# Nanobody swaps against sulfiredoxin

The target is sulfiredoxin: MTESVDNFSIHGNSSKEVYDVPLSAINRPLPSALERSKVDEMKQKLNDPSHDLDLTPIDVHHVRYKDEDYYFAFGGCHRWAAHKELERPTIRAKLIETPPSVINSYLGASSPFKK

The starting nanobody, numbered sequentially rather than by an antibody scheme: QVQLVESGGGVVQPGRSLRLSCAASGFIFDLRLMGWYRQAPGKQRELVASINGFGGDTNYADSVKGRFTISRDNSKNTMYLQMNSLKPEDTAVYYCAKITITVRGLKYEYWGQGTQVTVSS

Computed backbone of the complex, before any changes:
């Protein structure tokens, strides 16, 4: 099955492809430990057109559950923080197709998929 | 069956406050991006504010930043919009929305019936 992510463009879809995912769609349920210098470095790269693609895409878990799509990020906290501080609407991400049971392992009894 | 029921609208004088509520059912509220839209007569419906499922990330239209606050109570499946320093330009029907984003980046909204907010002297 081939899918694409389109914020006014078309991308081919695979587990290795990079998508522009809206930050607002991503759930980050776990706390982050941030180093200010790393966040600042990433902000500088994002603001420099010659280096903005040097940032590695974050991993985003895509969960399909009861015909709905859900998105989670557990890592990439410095890249995330840089995007949020610059008020960027999207972030480059690799989509990892993930069963609900994996999310249950991250969230335990608090997981909404255990019901 | 997705249900979104707005309440809290009314008629108020400029500079006053209102708090809108949206009761939601029929989906996993805790994980869903939610938003408030508004539509003034003769204008297109516009996003006013949005809030991510784990209550962390909010976004606001420039016209309401600093005056409006979106929040949610996941234990009650309820979203709120606190509207302070209301202006006549805020007069509109306000809609609660469930916002779904597909893997292709397309955005789809389900709206409630709306609640009227009128700000007039």
């Amino acid at each position: 099955m081939t899918e694409s992510v389109d914020n006014f463009s078309i991308h081919g879809n695979s587990s290795k492809e990079v998508y522009d995912v809206p930050l607002s769609a991503i759930n980050r349920p776990l706390p982050s430990a941030l180093e200010r210098s790393k966040v600042d470095e990433m902000k500088q790269k994002l603001n420099d057109p010659s280096h903005d693609l040097d940032l590695t895409p974050i991993d985003v878990h895509h969960v399909r559950y009861k015909d709905e799509d859900y998105y989670f990020a557990f890592g990439g906290c410095h890249r995330w923080a840089a995007h949020k501080e610059l008020e960027r609407p999207t972030i480059r991400a690799k989509l990892i197709e993930t069963p609900p049971s994996v999310i249950n392992s991250y969230l335990g009894a608090s997981s909404p998929f255990k019901k | 069956q997705v249900q979104l029921v707005e309440s809290g609208g009314g008629v108020v004088q400029p500079g006053r406050s209102l708090r809108l509520s949206c009761a939601a059912s029929g989906f996993i509220f805790d994980l869903r991006l939610m938003g408030w839209y508004r539509q003034a007569p003769g204008k297109q419906r516009e996003l006013v504010a949005s809030i991510n499922g784990f209550g962390g990330d909010t976004n606001y239209a420039d016209s309401v930043k600093g005056r409006f606050t979106i929040s949610r109570d996941n234990s009650k499946n309820t979203m709120y919009l606190q509207m302070n320093s209301l202006k006549p330009e805020d007069t509109a029907v306000y809609y609660c929305a469930k916002i779904t984003i597909t893997v292709r980046g397309l955005k789809y909204e389900y709206w409630g019936q709306g609640t009227q907010v009128t700000v007039s002297s």

Every structure and outcome here is computed, and none has been confirmed by experiment.

## V to L at position 103

In the binder's CDR3, V103 rests against target Y71 and makes a backbone hydrogen bond to it. What does a longer leucine do?

Predicted binding is about the same, so the starting design remains the baseline. L103 touches target L95 instead of Y71, perhaps an even trade.

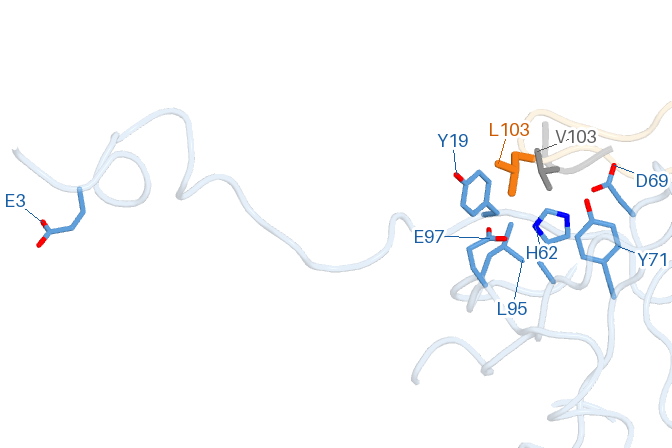
V (gray) to L (orange) at position 103, with target residues including Y71 and L95 in blue. Throughout, dashed lines are the polar contacts of just the one model drawn; the text counts only contacts that most of the models share.

## T to S at position 100

Binder T100, in CDR3, only grazes target E68. Does it matter that serine lacks threonine's methyl group?

It does: this candidate is a better predicted binder and becomes the baseline. S100 has the same faint contact with E68, so the contacts leave the gain unexplained.

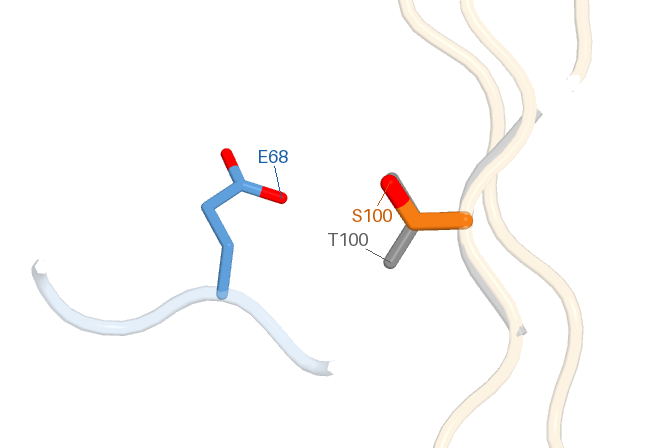
T to S at position 100, with target E68.

## I to F at position 101

Binder I101 lies against target P22 and A25, with a backbone hydrogen bond to Y71. How does an aromatic ring fare here?

The swap is computed to be favorable and is carried forward. F101 keeps the same partners, so no new contact explains the gain, though its broad ring may cover this small nonpolar patch more fully.

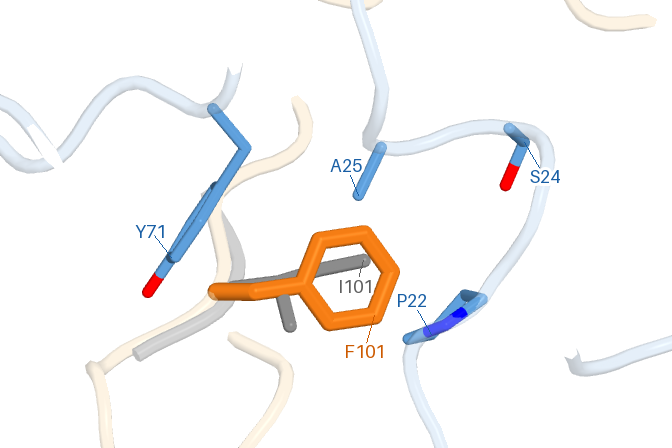
I to F at position 101, with target P22, A25 and Y71.

## N to H at position 52

In the binder's CDR2, N52 hydrogen-bonds to the target backbone at S24 and I26. Can histidine stand in?

The result is a poorer predicted binder, and asparagine stays. H52 touches S24 but makes neither bond, and nearby binder residues lose hydrogen bonds to target N27 and K84. The ring probably cannot reproduce the small amide's geometry.

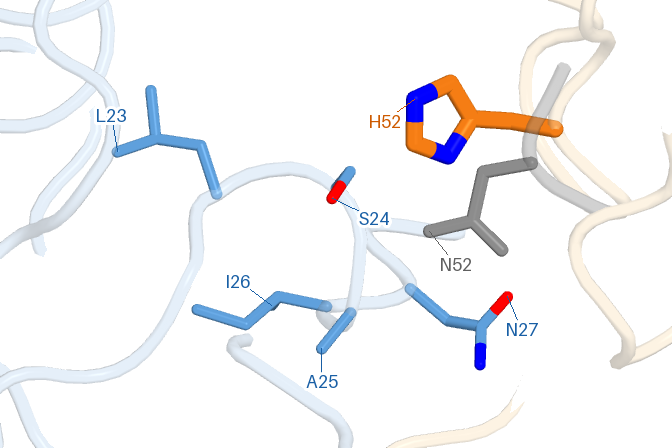
N to H at position 52, with target S24, I26 and N27.

## R to N at position 32

Binder R32, in CDR1, forms a salt bridge with target E68, hydrogen-bonds to the D69 backbone and leans on Y70. What happens with a short, neutral asparagine?

This swap is computed to be unfavorable and is dropped. N32 merely brushes Y70, and binder I28 loses touch with target P112 and F113. Asparagine seems to lack both the reach and the charge for this acidic loop.

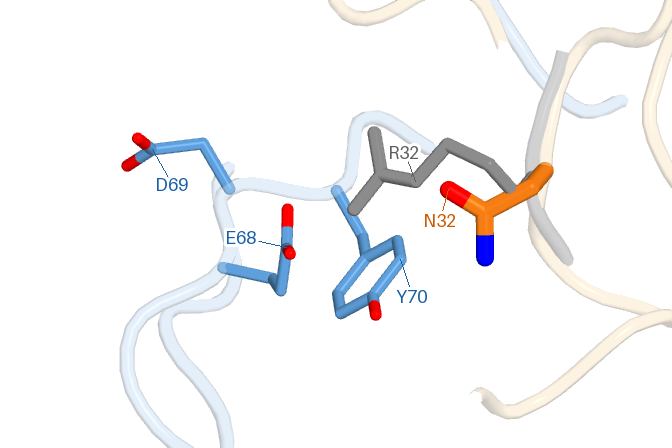
R to N at position 32, with target E68, D69 and Y70.

## V to L at position 103, alongside S100 and F101

In the current baseline, binder V103 touches target H62 and retains its backbone bond to Y71. How does leucine fare in this setting?

The candidate is a comparable predicted binder, and valine stays. L103 keeps both interactions, suggesting that its extra carbon adds little.

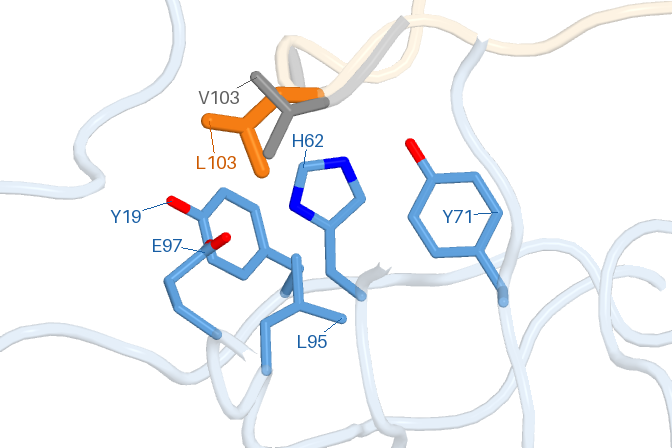
V to L at position 103, with target H62 and Y71.

## D to I at position 57

Binder D57, in CDR2, sits against W80 and K84 on a target helix and forms a salt bridge with the lysine. What comes of exchanging that charge for a hydrocarbon?

A better predicted binder emerges and becomes the baseline. I57 contacts target L23 and S24 as well as W80 and K84. The pose shifts: binder F54 gains a backbone-to-backbone hydrogen bond with target R28, while binder N52 and T58 lose bonds to target S24 and K84, respectively. Covering nonpolar surface probably outweighs the lost polar interactions.

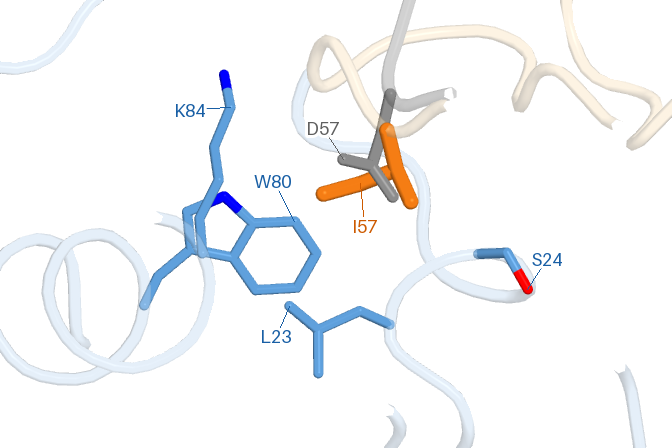
D to I at position 57, with the old binder laid onto the new pose beside target L23, S24, W80 and K84.

## T to L at position 102

Binder T102 hydrogen-bonds through its backbone to target Y71. Does a nonpolar leucine change things?

The swap is computed to be neutral and is not kept. L102 only skims target D69 and Y71, and the contacts do not show why losing the bond costs so little.

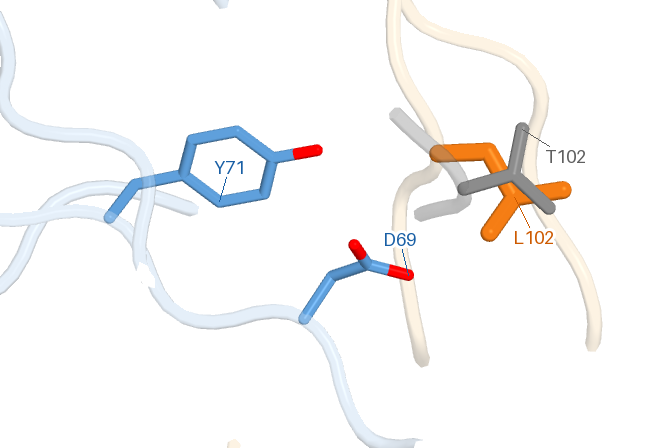
T to L at position 102, with target D69 and Y71.

## G to F at position 105

Binder G105, in CDR3, shares a backbone-to-backbone hydrogen bond with target F8. What follows from adding a large ring?

Predicted binding hardly moves, so glycine remains. In a shifted pose, F105 meets target Y19, V21, P22, Y71 and L95, but F8 loses both that bond and its contact with binder F101. The gains and losses may cancel.

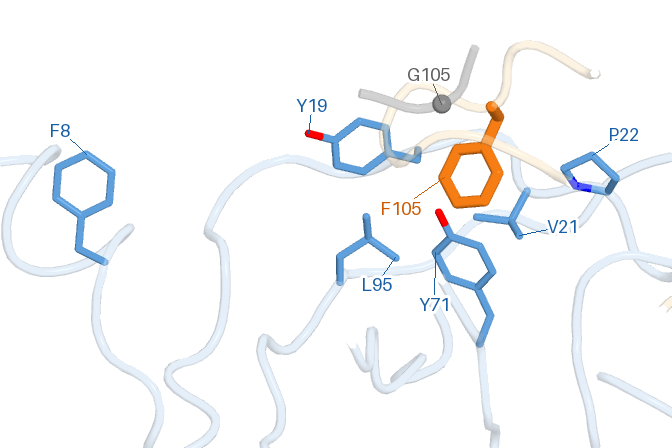
G to F at position 105, with target F8, Y19, V21, P22, Y71 and L95.

## V to I at position 103

Binder V103 now touches just target H62. Does isoleucine, similarly branched but larger, make a difference?

It gives an equivalent predicted binder, leaving the baseline as it is. I103 touches H62 and makes a backbone bond to target Y71. The site appears indifferent among these aliphatic side chains.

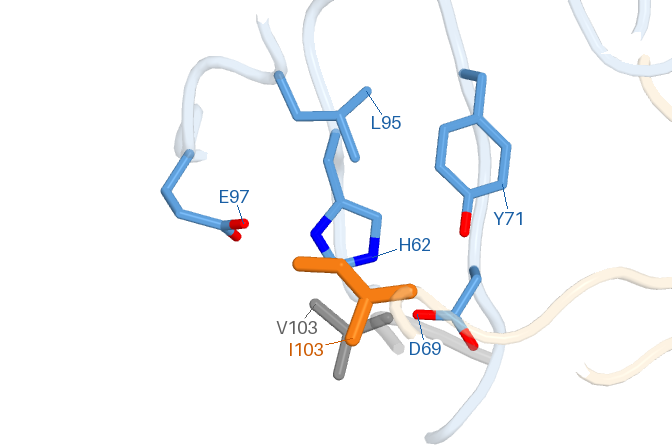
V to I at position 103, with target H62 and Y71.

## G to N at position 53

Binder G53, in CDR2, makes only glancing contact with target N27. What does an amide side chain bring?

This candidate is a poorer predicted binder and is set aside. N53 does hydrogen-bond to N27, but the pose shifts, and binder N52 and F54 lose their bonds to target I26, N27 and R28. Glycine may permit the loop shape those bonds require.

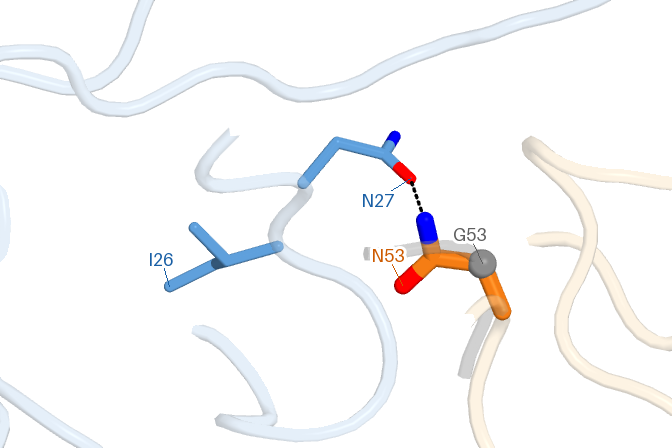
G to N at position 53, with target I26 and N27.

## T to N at position 102

Binder T102 meets target Y71 through a backbone hydrogen bond. How does another polar residue, asparagine, compare?

The two are computed to bind about equally, and threonine is retained. N102 preserves the bond, which needs no particular side chain, although binder F101 loses contact with target F8.

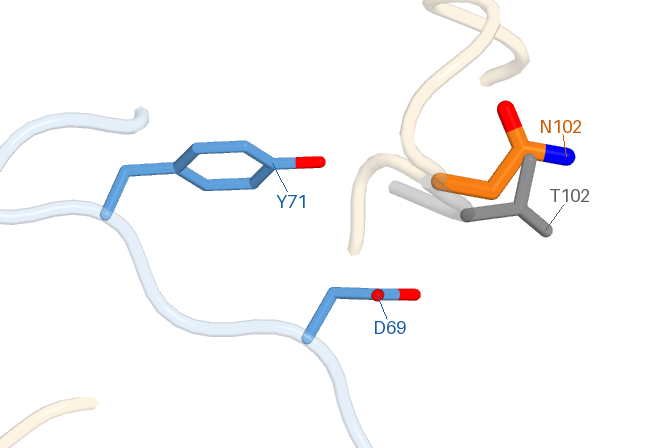
T to N at position 102, with target D69 and Y71.

## L to F at position 31

Binder L31, in CDR1, nestles among target N27, Y70, F72, P112 and F113, with a backbone bond to N27. Does this largely aromatic patch prefer phenylalanine?

No preference is predicted, so leucine stays. F31 keeps all those contacts and adds target L107. Leucine may already fill the space well enough.

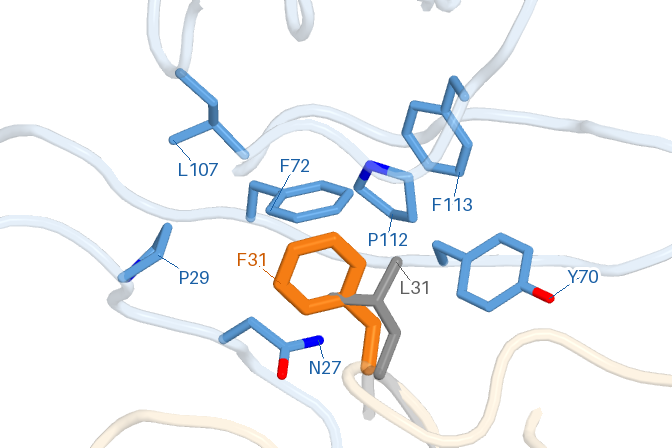
L to F at position 31, with target N27, Y70, F72, L107, P112 and F113.

## F to W at position 101

Binder F101 now contacts target F8, P22, A25 and Y71, with a backbone bond to Y71. What about a still larger ring?

Tryptophan is computed to be neutral and is not adopted. W101 trades F8 for target V21 as the pose shifts. Binder T102 loses its Y71 bond, and binder V103 moves from target H62 to Y19 and L95. The extra bulk seems to rearrange contacts without improving them.

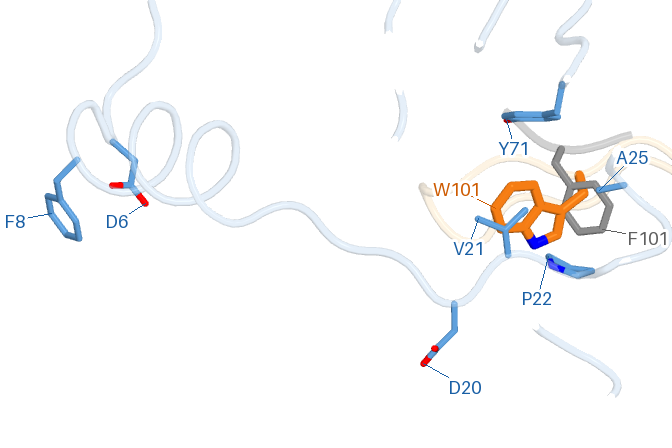
F to W at position 101, with target F8, V21, P22, A25 and Y71.

## R to Y at position 32

Binder R32 pairs with the charge of target E68 while also engaging D69 and Y70. Can tyrosine, long and able to donate a hydrogen bond, take over?

The candidate is a far poorer predicted binder, and arginine remains. Y32 hydrogen-bonds to E68 and the D69 backbone and lies against E68 and Y70, but the salt bridge is gone. Taken with the asparagine result, this suggests that positive charge matters here.

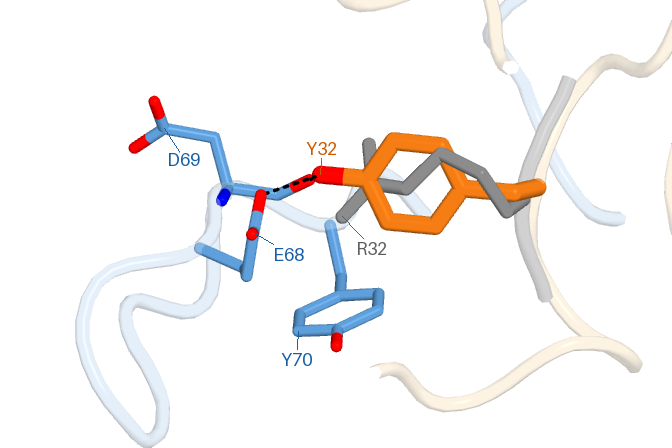
R to Y at position 32, with target E68, D69 and Y70.

## I to V at position 57

Binder I57 touches target L23, S24, W80 and K84. What does trimming a carbon do?

Predicted binding holds steady, and the baseline keeps isoleucine. V57 loses K84 but retains the others, which suggests that nonpolar contact around L23 and W80 is what counts.

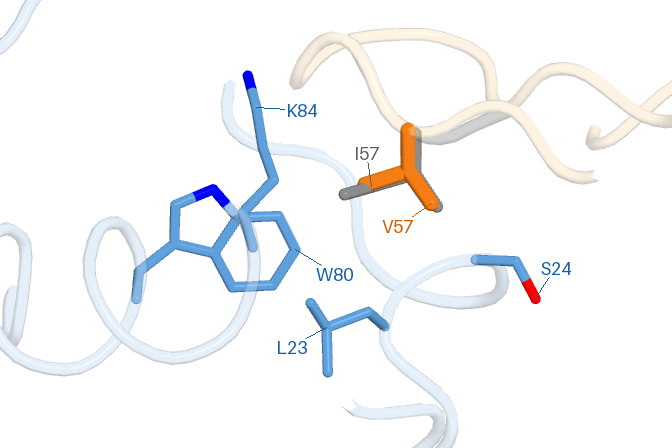
I to V at position 57, with target L23, S24, W80 and K84.

## G to I at position 56

Binder G56, in CDR2, scarcely reaches target K84. How does a branched, nonpolar side chain fare here?

The swap is computed to be unfavorable, so glycine stays. I56 rests against K84, but binder F54 loses its backbone bonds to target N27 and R28. As at position 53, replacing glycine probably disturbs the loop.

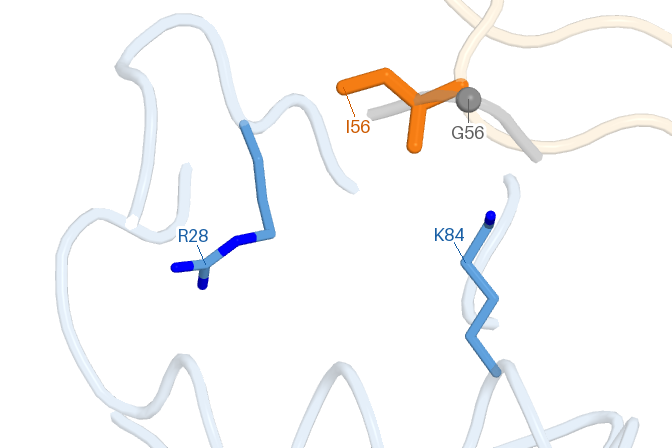
G to I at position 56, with target R28 and K84.

## What the predictions favor

The best design overall carries T to S at position 100, I to F at position 101 and D to I at position 57. It is a far better predicted binder than the start, with a confidently modelled interface.

Its sequence is: QVQLVESGGGVVQPGRSLRLSCAASGFIFDLRLMGWYRQAPGKQRELVASINGFGGITNYADSVKGRFTISRDNSKNTMYLQMNSLKPEDTAVYYCAKISFTVRGLKYEYWGQGTQVTVSS

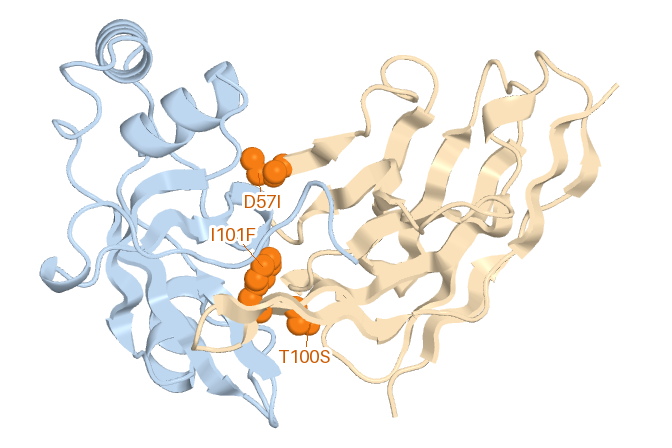
The final complex, with the target pale blue, the binder pale orange and side chains that differ from the start as orange spheres.

In CDR1, the predictions favor arginine at position 32, facing target E68, which also pairs with binder K98. Leucine or phenylalanine at 31 joins binder I28 in covering the target patch around Y70 and F113.

In CDR2, they favor asparagine at 52 and glycines at 53 and 56, which appear to hold the backbone of binder F54 against target N27 and R28. Position 57 does best with isoleucine or valine against target L23 and W80.

In CDR3, they favor serine at 100 and an aromatic ring at 101 over target P22 and A25. Positions 102, 103 and 105 tolerate the swaps tried without benefiting.

The changes to avoid, by these predictions, are removing the charge at 32 and adding bulk at 52, 53 or 56, where a larger side chain comes at the cost of hydrogen bonds involving the backbone.